Target, a cold shock-like protein from 16SrX: MSEKETKHCTEKIKGVCRWFNKDKGFGFLQKLDSDSQDIFFHQTDIKCEGFRSLDEGEEVEFTLVQGEKGPQAIEIVRFTKQSIK

Starting design, a 94-residue minibinder: GPEEEEEEERIAEAILARLREKFTDWDPDFARINGRFIHFITSDDGGIFWMSLRASNFKPLQAGGYLVDDSLYERLRGEFIEIVKEVAEELRLQ

In silico complex, binder last:
Amino acid sequence: MSEKETKHCTEKIKGVCRWFNKDKGFGFLQKLDSDSQDIFFHQTDIKCEGFRSLDEGEEVEFTLVQGEKGPQAIEIVRFTKQSIK
Amino acid sequence: GPEEEEEEERIAEAILARLREKFTDWDPDFARINGRFIHFITSDDGGIFWMSLRASNFKPLQAGGYLVDDSLYERLRGEFIEIVKEVAEELRLQ
């Protein structure tokens, strides 16, 4: 915060896609550790090769941005589980 | 339970019908994501507005906008709240 010119939340957060409208290109994510608030995202903020889409239940990492018109997820990257402890 | 969820969806469908009457150029819809919340969403030419409600009592909790200017956002927010209140009042008179 002290070095940033804009007030962005830069935390990377693990989440899951709960709903996505393929025709309109937007949906909602939910934090893995909470179900208190769903977070809007637009398909253009999905970082992937090819068609920008998520399926229900797909796990992601994302950056949460708090804006005047609600919270939004950006820089969304699919997260593939690699290990189980 | 199942009876509560069925009634909640009936109320959500009534709200959606009223939204469709009001916003003929928009494409409103709703989604229940985790059983506790219902999101009403509408879109037009890239602009998106949404409002989250607590499913059990349809209380507005949060709204958001994407590619909608400030005045349009505030108007949509006010109109959505008014419609939710109208439908809730109508159904409580049953």

The site lay mainly on the target's strands, where Trp19, Phe26, Phe28, Phe40 and His42 formed an aromatic face. Around it sat Arg18, Lys24 and the loops spanning Asp35 to Asp38 and Glu68 to Gly70. All structures and binding outcomes described here were computed, not measured.

## Trial 1

Q62R+Y66E+V68Y changed the binder's fourth strand and the following loop. Gln62 had hydrogen-bonded to target Gln37, Tyr66 had rested on target Phe40 and His42, and Val68 had a backbone hydrogen bond with target Lys69. Predicted binding fell sharply. No reliable pose emerged. Replacing a ring with a carboxylate beside Phe40 was a plausible cause, though the substitutions were not tested separately.

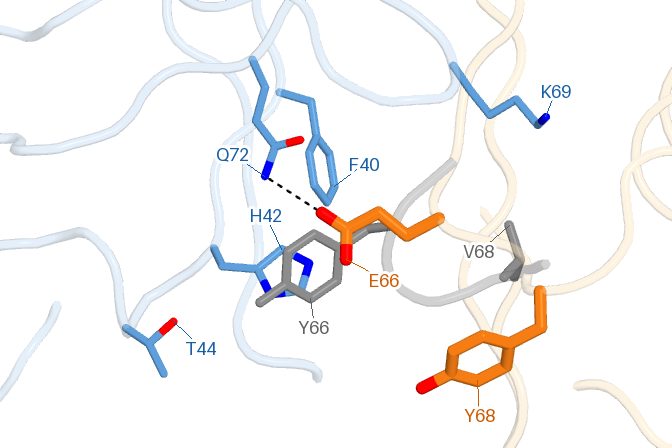
Y66E and V68Y near target Phe40, His42 and Lys69, with old side chains gray, new ones orange and target residues blue. Each close-up shows one of several predicted models, with close polar atoms joined by dashes; the text follows the consensus of the predictions, so the two can differ.

## Trial 2

In I41A+A63M+Y73W, binder Ile41 on the second strand had touched target Trp19, Phe26 and Phe28. Binder Ala63 had grazed target Lys69 and Gly70, and Tyr73, on the second helix, had leaned on Lys69. The binder was expected to bind about as tightly as the starting design, which was retained. Ala41 reached only Phe26, while Met63 and Trp73 kept the old contacts. Binder Val68 gained packing on Lys69, perhaps offsetting the loss.

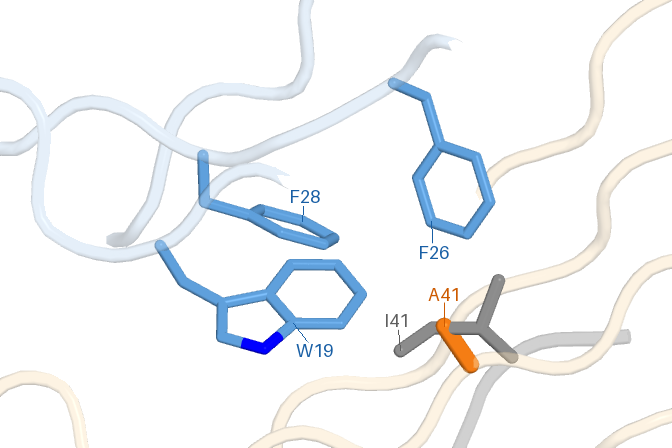
I41A with target Trp19, Phe26 and Phe28.

## Trial 3

N34D+I41V altered binder Asn34, a loop residue skimming target Gln30 and Asp38, and Ile41 on the aromatic face. The resulting binder was predicted to hold the target more tightly and became the best design so far. Val41 kept target Phe26 and Phe28 but left Trp19, and Asp34 lightly touched target Arg18 and Gln30. A negative charge near Arg18 may have helped, but neither substitution could be credited alone.

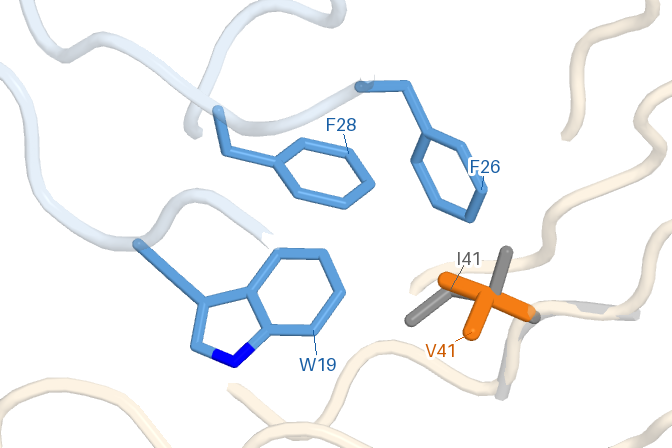
I41V with target Trp19, Phe26 and Phe28.

## Trial 4

R36N+A63P replaced binder Arg36, a second-strand residue that had formed a salt bridge with target Asp35 and a hydrogen bond with target Gln30, and the peripheral Ala63. Predicted affinity worsened, and the pair was dropped. Asn36, shorter and neutral, made no lasting contact. Binder Asp27 and Ala31 also lost target Lys24 and Trp19, with binder Asp29 and Phe30 taking over. Either the missing charge or a proline within a strand could have been responsible.

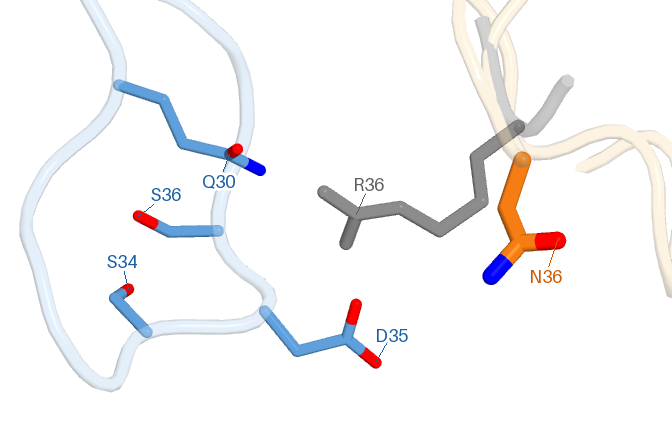
R36N with target Gln30, Asp35 and Ser36.

## Trial 5

Before I48V+G65A, binder Ile48 on the third strand had packed against target Phe26 and Phe40, and binder Gly65 had paired backbones with target Lys69. The modelled complex appeared about as stable as the best design so far, which stayed in place. Val48 reached both rings, and Ala65 kept the backbone bond while adding packing on Lys69. A methyl group less or more apparently mattered little here.

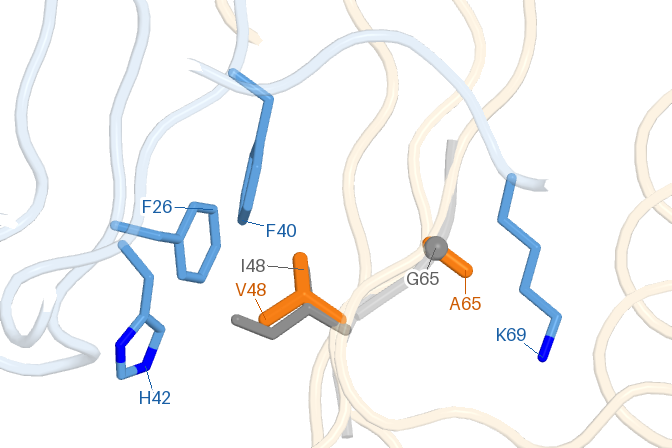
I48V and G65A with target Phe26, Phe40 and Lys69.

## Trial 6

G64N+D69E+Y73W involved binder residues facing target Lys69: Gly64 and Asp69 had brushed it, and Tyr73 had packed against it. Predicted binding went down, so none was kept. Asn64 made only glancing contacts, Glu69 had no steady partner, and Trp73 stayed on Lys69. Farther away, binder Asp27 and Ala31 again lost target Lys24 and Trp19. That may have been the cost, although the local contacts did not explain it.

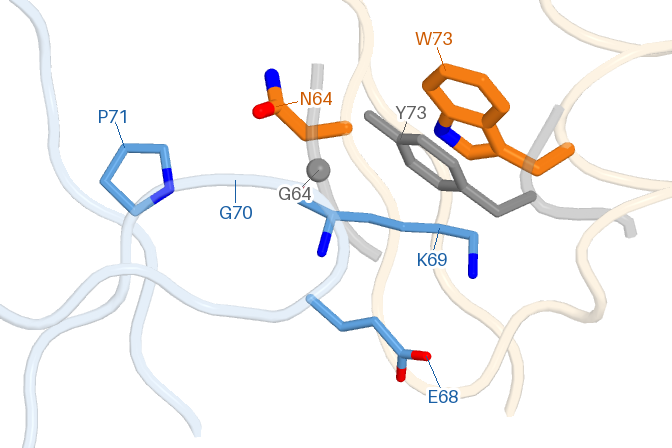
G64N and Y73W with target Glu68 through Pro71.

## Trial 7

A31V+A63G changed binder Ala31, which had sat against target Trp19 from the first strand, and Ala63 at the margin. The binder was expected to bind far less tightly and was set aside. Val31 had no stable contact, binder Phe30 took over Trp19, and binder Asp27 lost target Lys24. Gly63 still grazed the target. The branched valine may not have fitted where alanine met the indole ring.

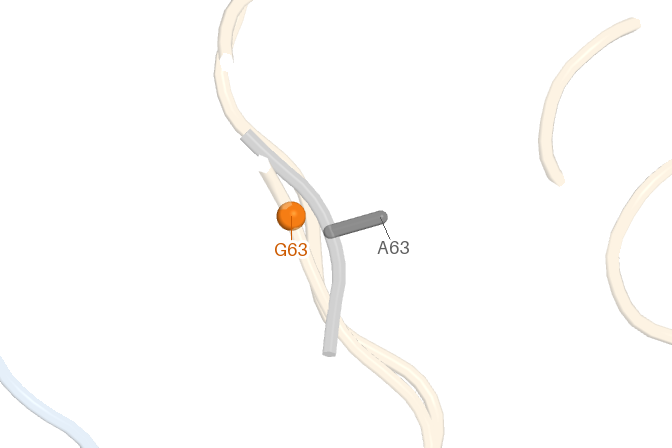
A63G, with no target residue close enough to be drawn.

## Trial 8

A31V+Y73R combined the same substitution opposite target Trp19 with replacement of binder Tyr73, which had lain along target Lys69. This binder was predicted to grip much more weakly than the best design so far and was discarded. The pose shifted, neither new residue held a contact, and binder Asp27 again left target Lys24. The recurring pattern cast suspicion on Val31, though Arg73 may also have been repelled by Lys69.

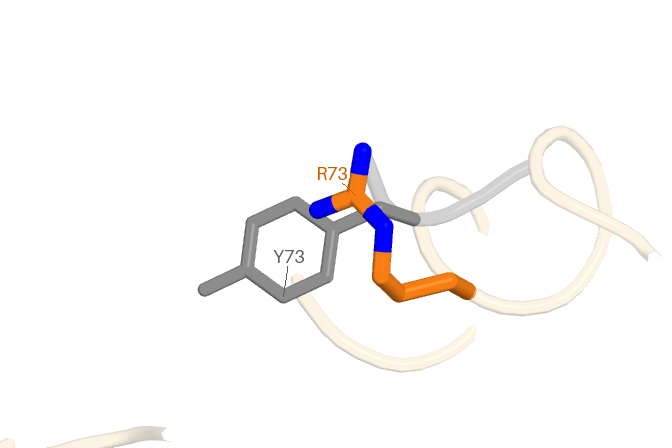
Y73R, with the old binder laid onto the new pose and no target residue near enough to draw.

## Trial 9

In L61F+Y73Q, binder Leu61 on the fourth strand had packed against target Gln37, and Tyr73 against target Lys69. Computed affinity was roughly maintained, and the best design so far stood. Phe61 and Gln73 kept those partners, suggesting that position 73 did not need a ring to meet the lysine's aliphatic stem.

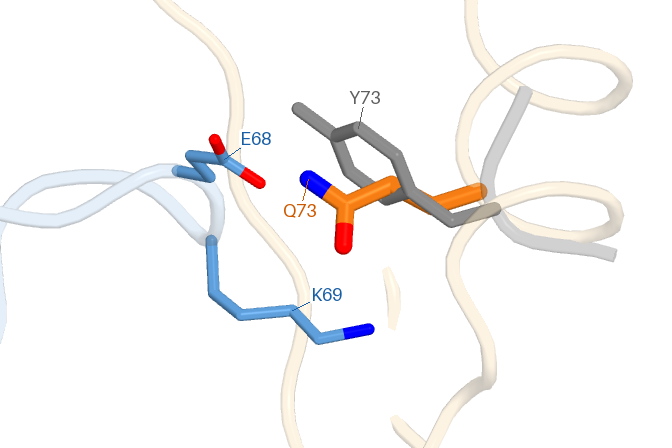
Y73Q with target Glu68 and Lys69.

## Trial 10

D27S+I48L+D69S replaced binder Asp27, the first-strand salt bridge partner of target Lys24, along with Ile48 on target Phe26 and Phe40 and Asp69 near target Lys69. The predicted complex appeared less stable, and the set was not adopted. Leu48 and Ser69 preserved the earlier contacts, whereas Ser27 lost Lys24. The missing charge pair was therefore the likeliest explanation.

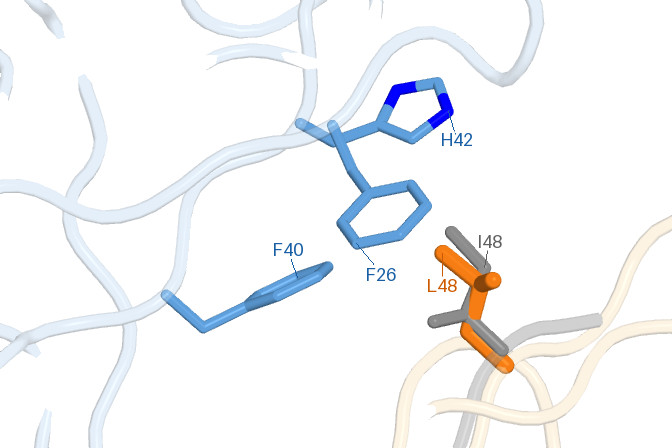
I48L with target Phe26, Phe40 and His42.

## Trial 11

F37N+V41A+V68G shrank binder Phe37, which had rested on target Ser36 and Gln37, Val41 on target Phe26 and Phe28, and Val68, whose backbone had bonded to target Lys69. Predicted binding dropped steeply, and the set was rejected. The complex could not be modelled with confidence. Since Ala41 had been tolerated in trial 2, the other substitutions or the combined loss of hydrophobic bulk seemed more likely at fault.

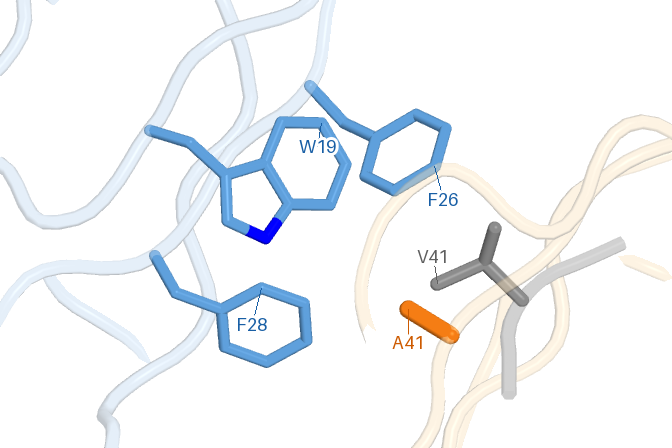
V41A with target Trp19, Phe26 and Phe28.

## Trial 12

D27Q+V41K+I48F changed the binder's partner for target Lys24 and both Val41 and Ile48, which between them had covered target Phe26, Phe28 and Phe40. The binder was expected to bind far less tightly and went no further. No dependable pose was found. Removing the acid, placing a charge among aromatic rings and enlarging position 48 could each have contributed.

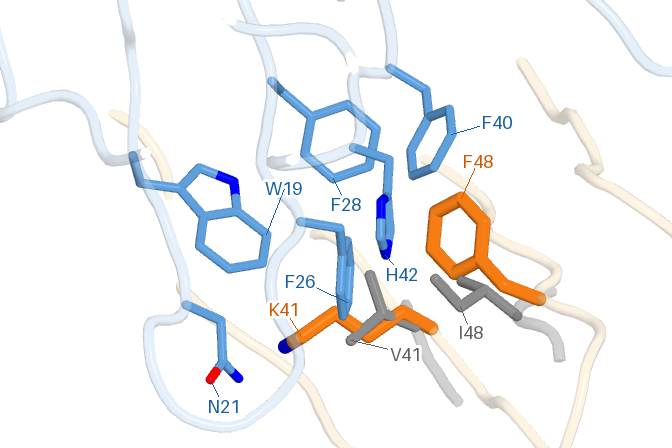
I48F and V41K with target Trp19, Phe26, Phe28 and Phe40.

## Trial 13

In I33V+F40H+I48V, binder Ile33 on the first strand had touched target Arg18 and Trp19, and Ile48 had touched target Phe26 and Phe40. The binder's own Phe40, on the second strand, had no steady contact. This binder was predicted to bind much more tightly and became the best design so far.

Binder His40 now packed on target Phe26, Val48 kept both rings, and Val33 retained only Arg18. Binder Ile38 gained target Phe28, while binder Arg36 moved its salt bridge from target Asp35 to Asp38. The smaller side chains may have let the sheet settle differently on the aromatic face, though no single substitution was isolated.

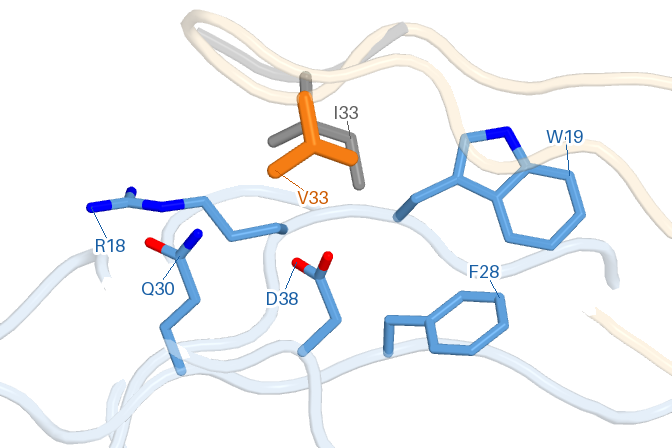
I33V with target Arg18, Trp19 and Phe28.

## Trial 14

E6A+A63V changed binder Glu6, on the first helix and without a steady target contact, and Ala63, which had skimmed target Lys69 and Gly70. Predicted affinity held about level, and neither was carried forward. Contacts were unchanged, consistent with both positions lying outside the core interface.

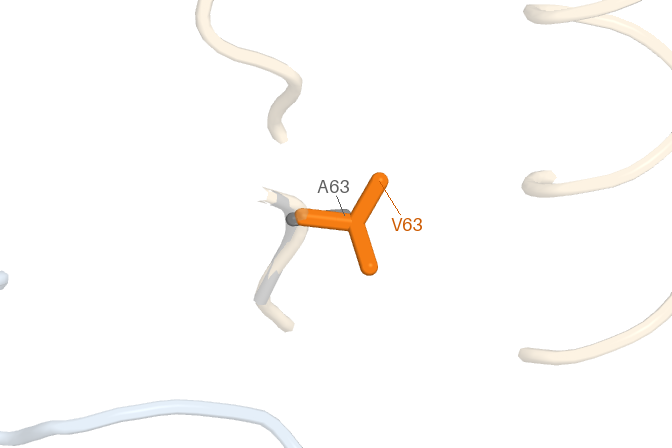
A63V, with no target residue within drawing distance.

## Trial 15

V48F+D69Y put rings at binder Val48, which had packed on target Phe26 and Phe40, and Asp69, a loop residue grazing target Lys69. The modelled complex appeared far less stable than the best design so far, and the pair was dropped. Both new residues kept the old partners, but binder Arg36 and Ile38 lost contacts with target Asp35 and Asp38. Phe48, also present in trial 12, may have been too bulky for the sheet to seat properly.

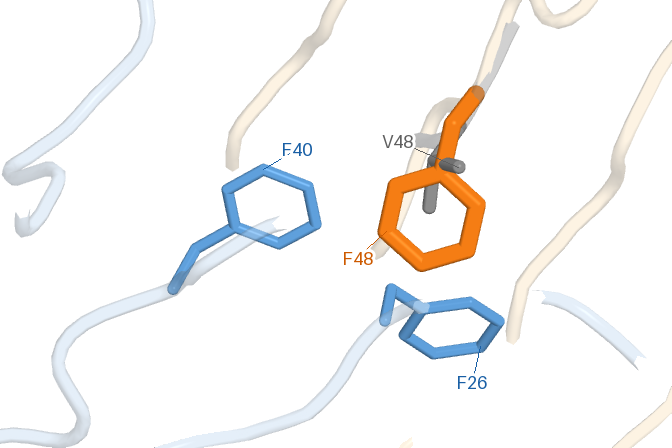
V48F with target Phe26 and Phe40.

## Trial 16

Before D27E+V33I+G65A, binder Asp27 had paired with target Lys24, Val33 had touched target Arg18, and Gly65 had bonded to the backbone of target Lys69. Predicted binding stayed about the same, so the best design so far remained. Glu27 preserved the salt bridge, Ala65 kept the backbone bond, and Ile33 added target Trp19 and Phe28. Restoring isoleucine at no apparent cost suggested that I33V had not driven the gain in trial 13.

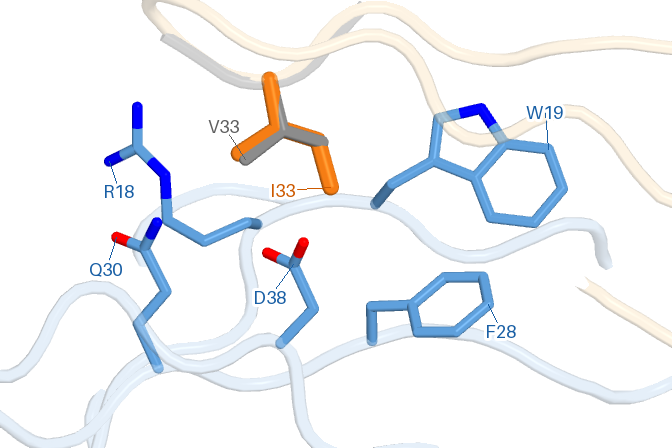
V33I with target Arg18, Trp19 and Phe28.

## Trial 17

W50N+G65N replaced binder Trp50, which had spanned target Phe28, Asp38 and Phe40 from the third strand, and Gly65, the backbone partner of target Lys69. The binder was expected to bind far more weakly, and the pair was rejected. No trustworthy pose was obtained. Asparagine probably could not replace the broad indole surface, although Asn65 may also have disturbed the backbone pairing.

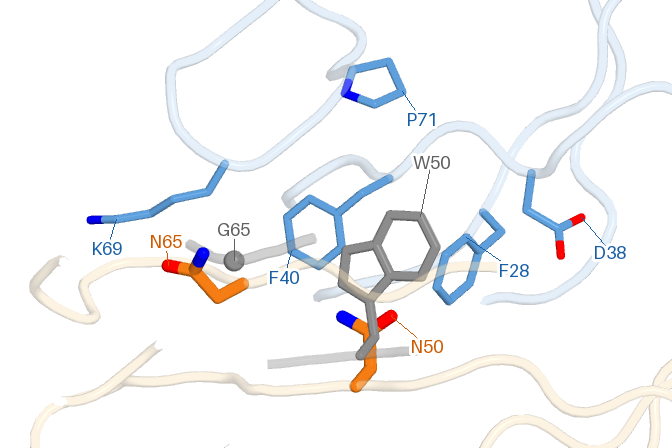
W50N and G65N with target Phe28, Asp38, Phe40 and Lys69.

## What the predictions favored

The overall best design came from trial 13 and carried I33V+N34D+F40H+I41V+I48V. It was predicted to bind far more tightly than the starting design.

Final design: GPEEEEEEERIAEAILARLREKFTDWDPDFARVDGRFIHHVTSDDGGVFWMSLRASNFKPLQAGGYLVDDSLYERLRGEFIEIVKEVAEELRLQ

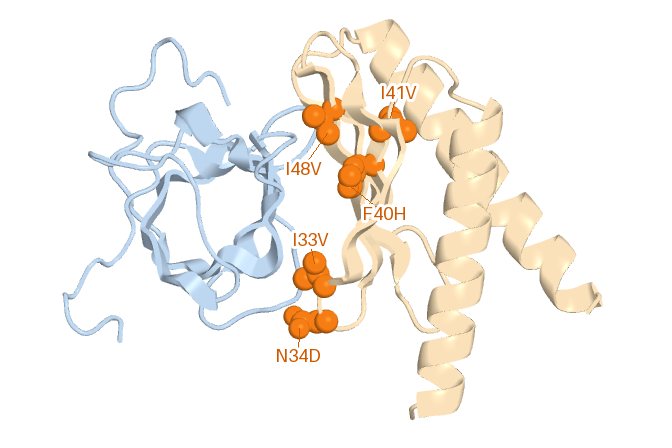
The final complex, with the target pale blue, the binder pale orange and side chains that differ from the start as orange spheres.

The predictions favored close, mostly nonpolar coverage of the target's aromatic face. Binder Trp50 and Tyr66 supplied large rings against target Phe28, Phe40 and His42, with binder Ile38 on target Phe28 and binder His40 on target Phe26. Compact side chains suited the neighboring binder positions: alanine at 31 against target Trp19, valine at 41, and valine or isoleucine at 33 and 48.

At the rim, the models favored complementary charges: an acid at binder position 27 for target Lys24, binder Asp34 for target Arg18, and binder Arg36 for target Asp35 or Asp38. Backbone bonds from binder positions 65 and 68 held target Lys69, with glycine or alanine acceptable at 65. Binder position 73 tolerated tyrosine, tryptophan or glutamine, and 63 tolerated alanine, methionine or valine.

The changes to avoid, all inferred from combined substitutions, were valine at binder position 31, phenylalanine at 48, lysine at 41, loss of the charge at 27 or 36, and smaller polar replacements for Phe37, Trp50 or Tyr66.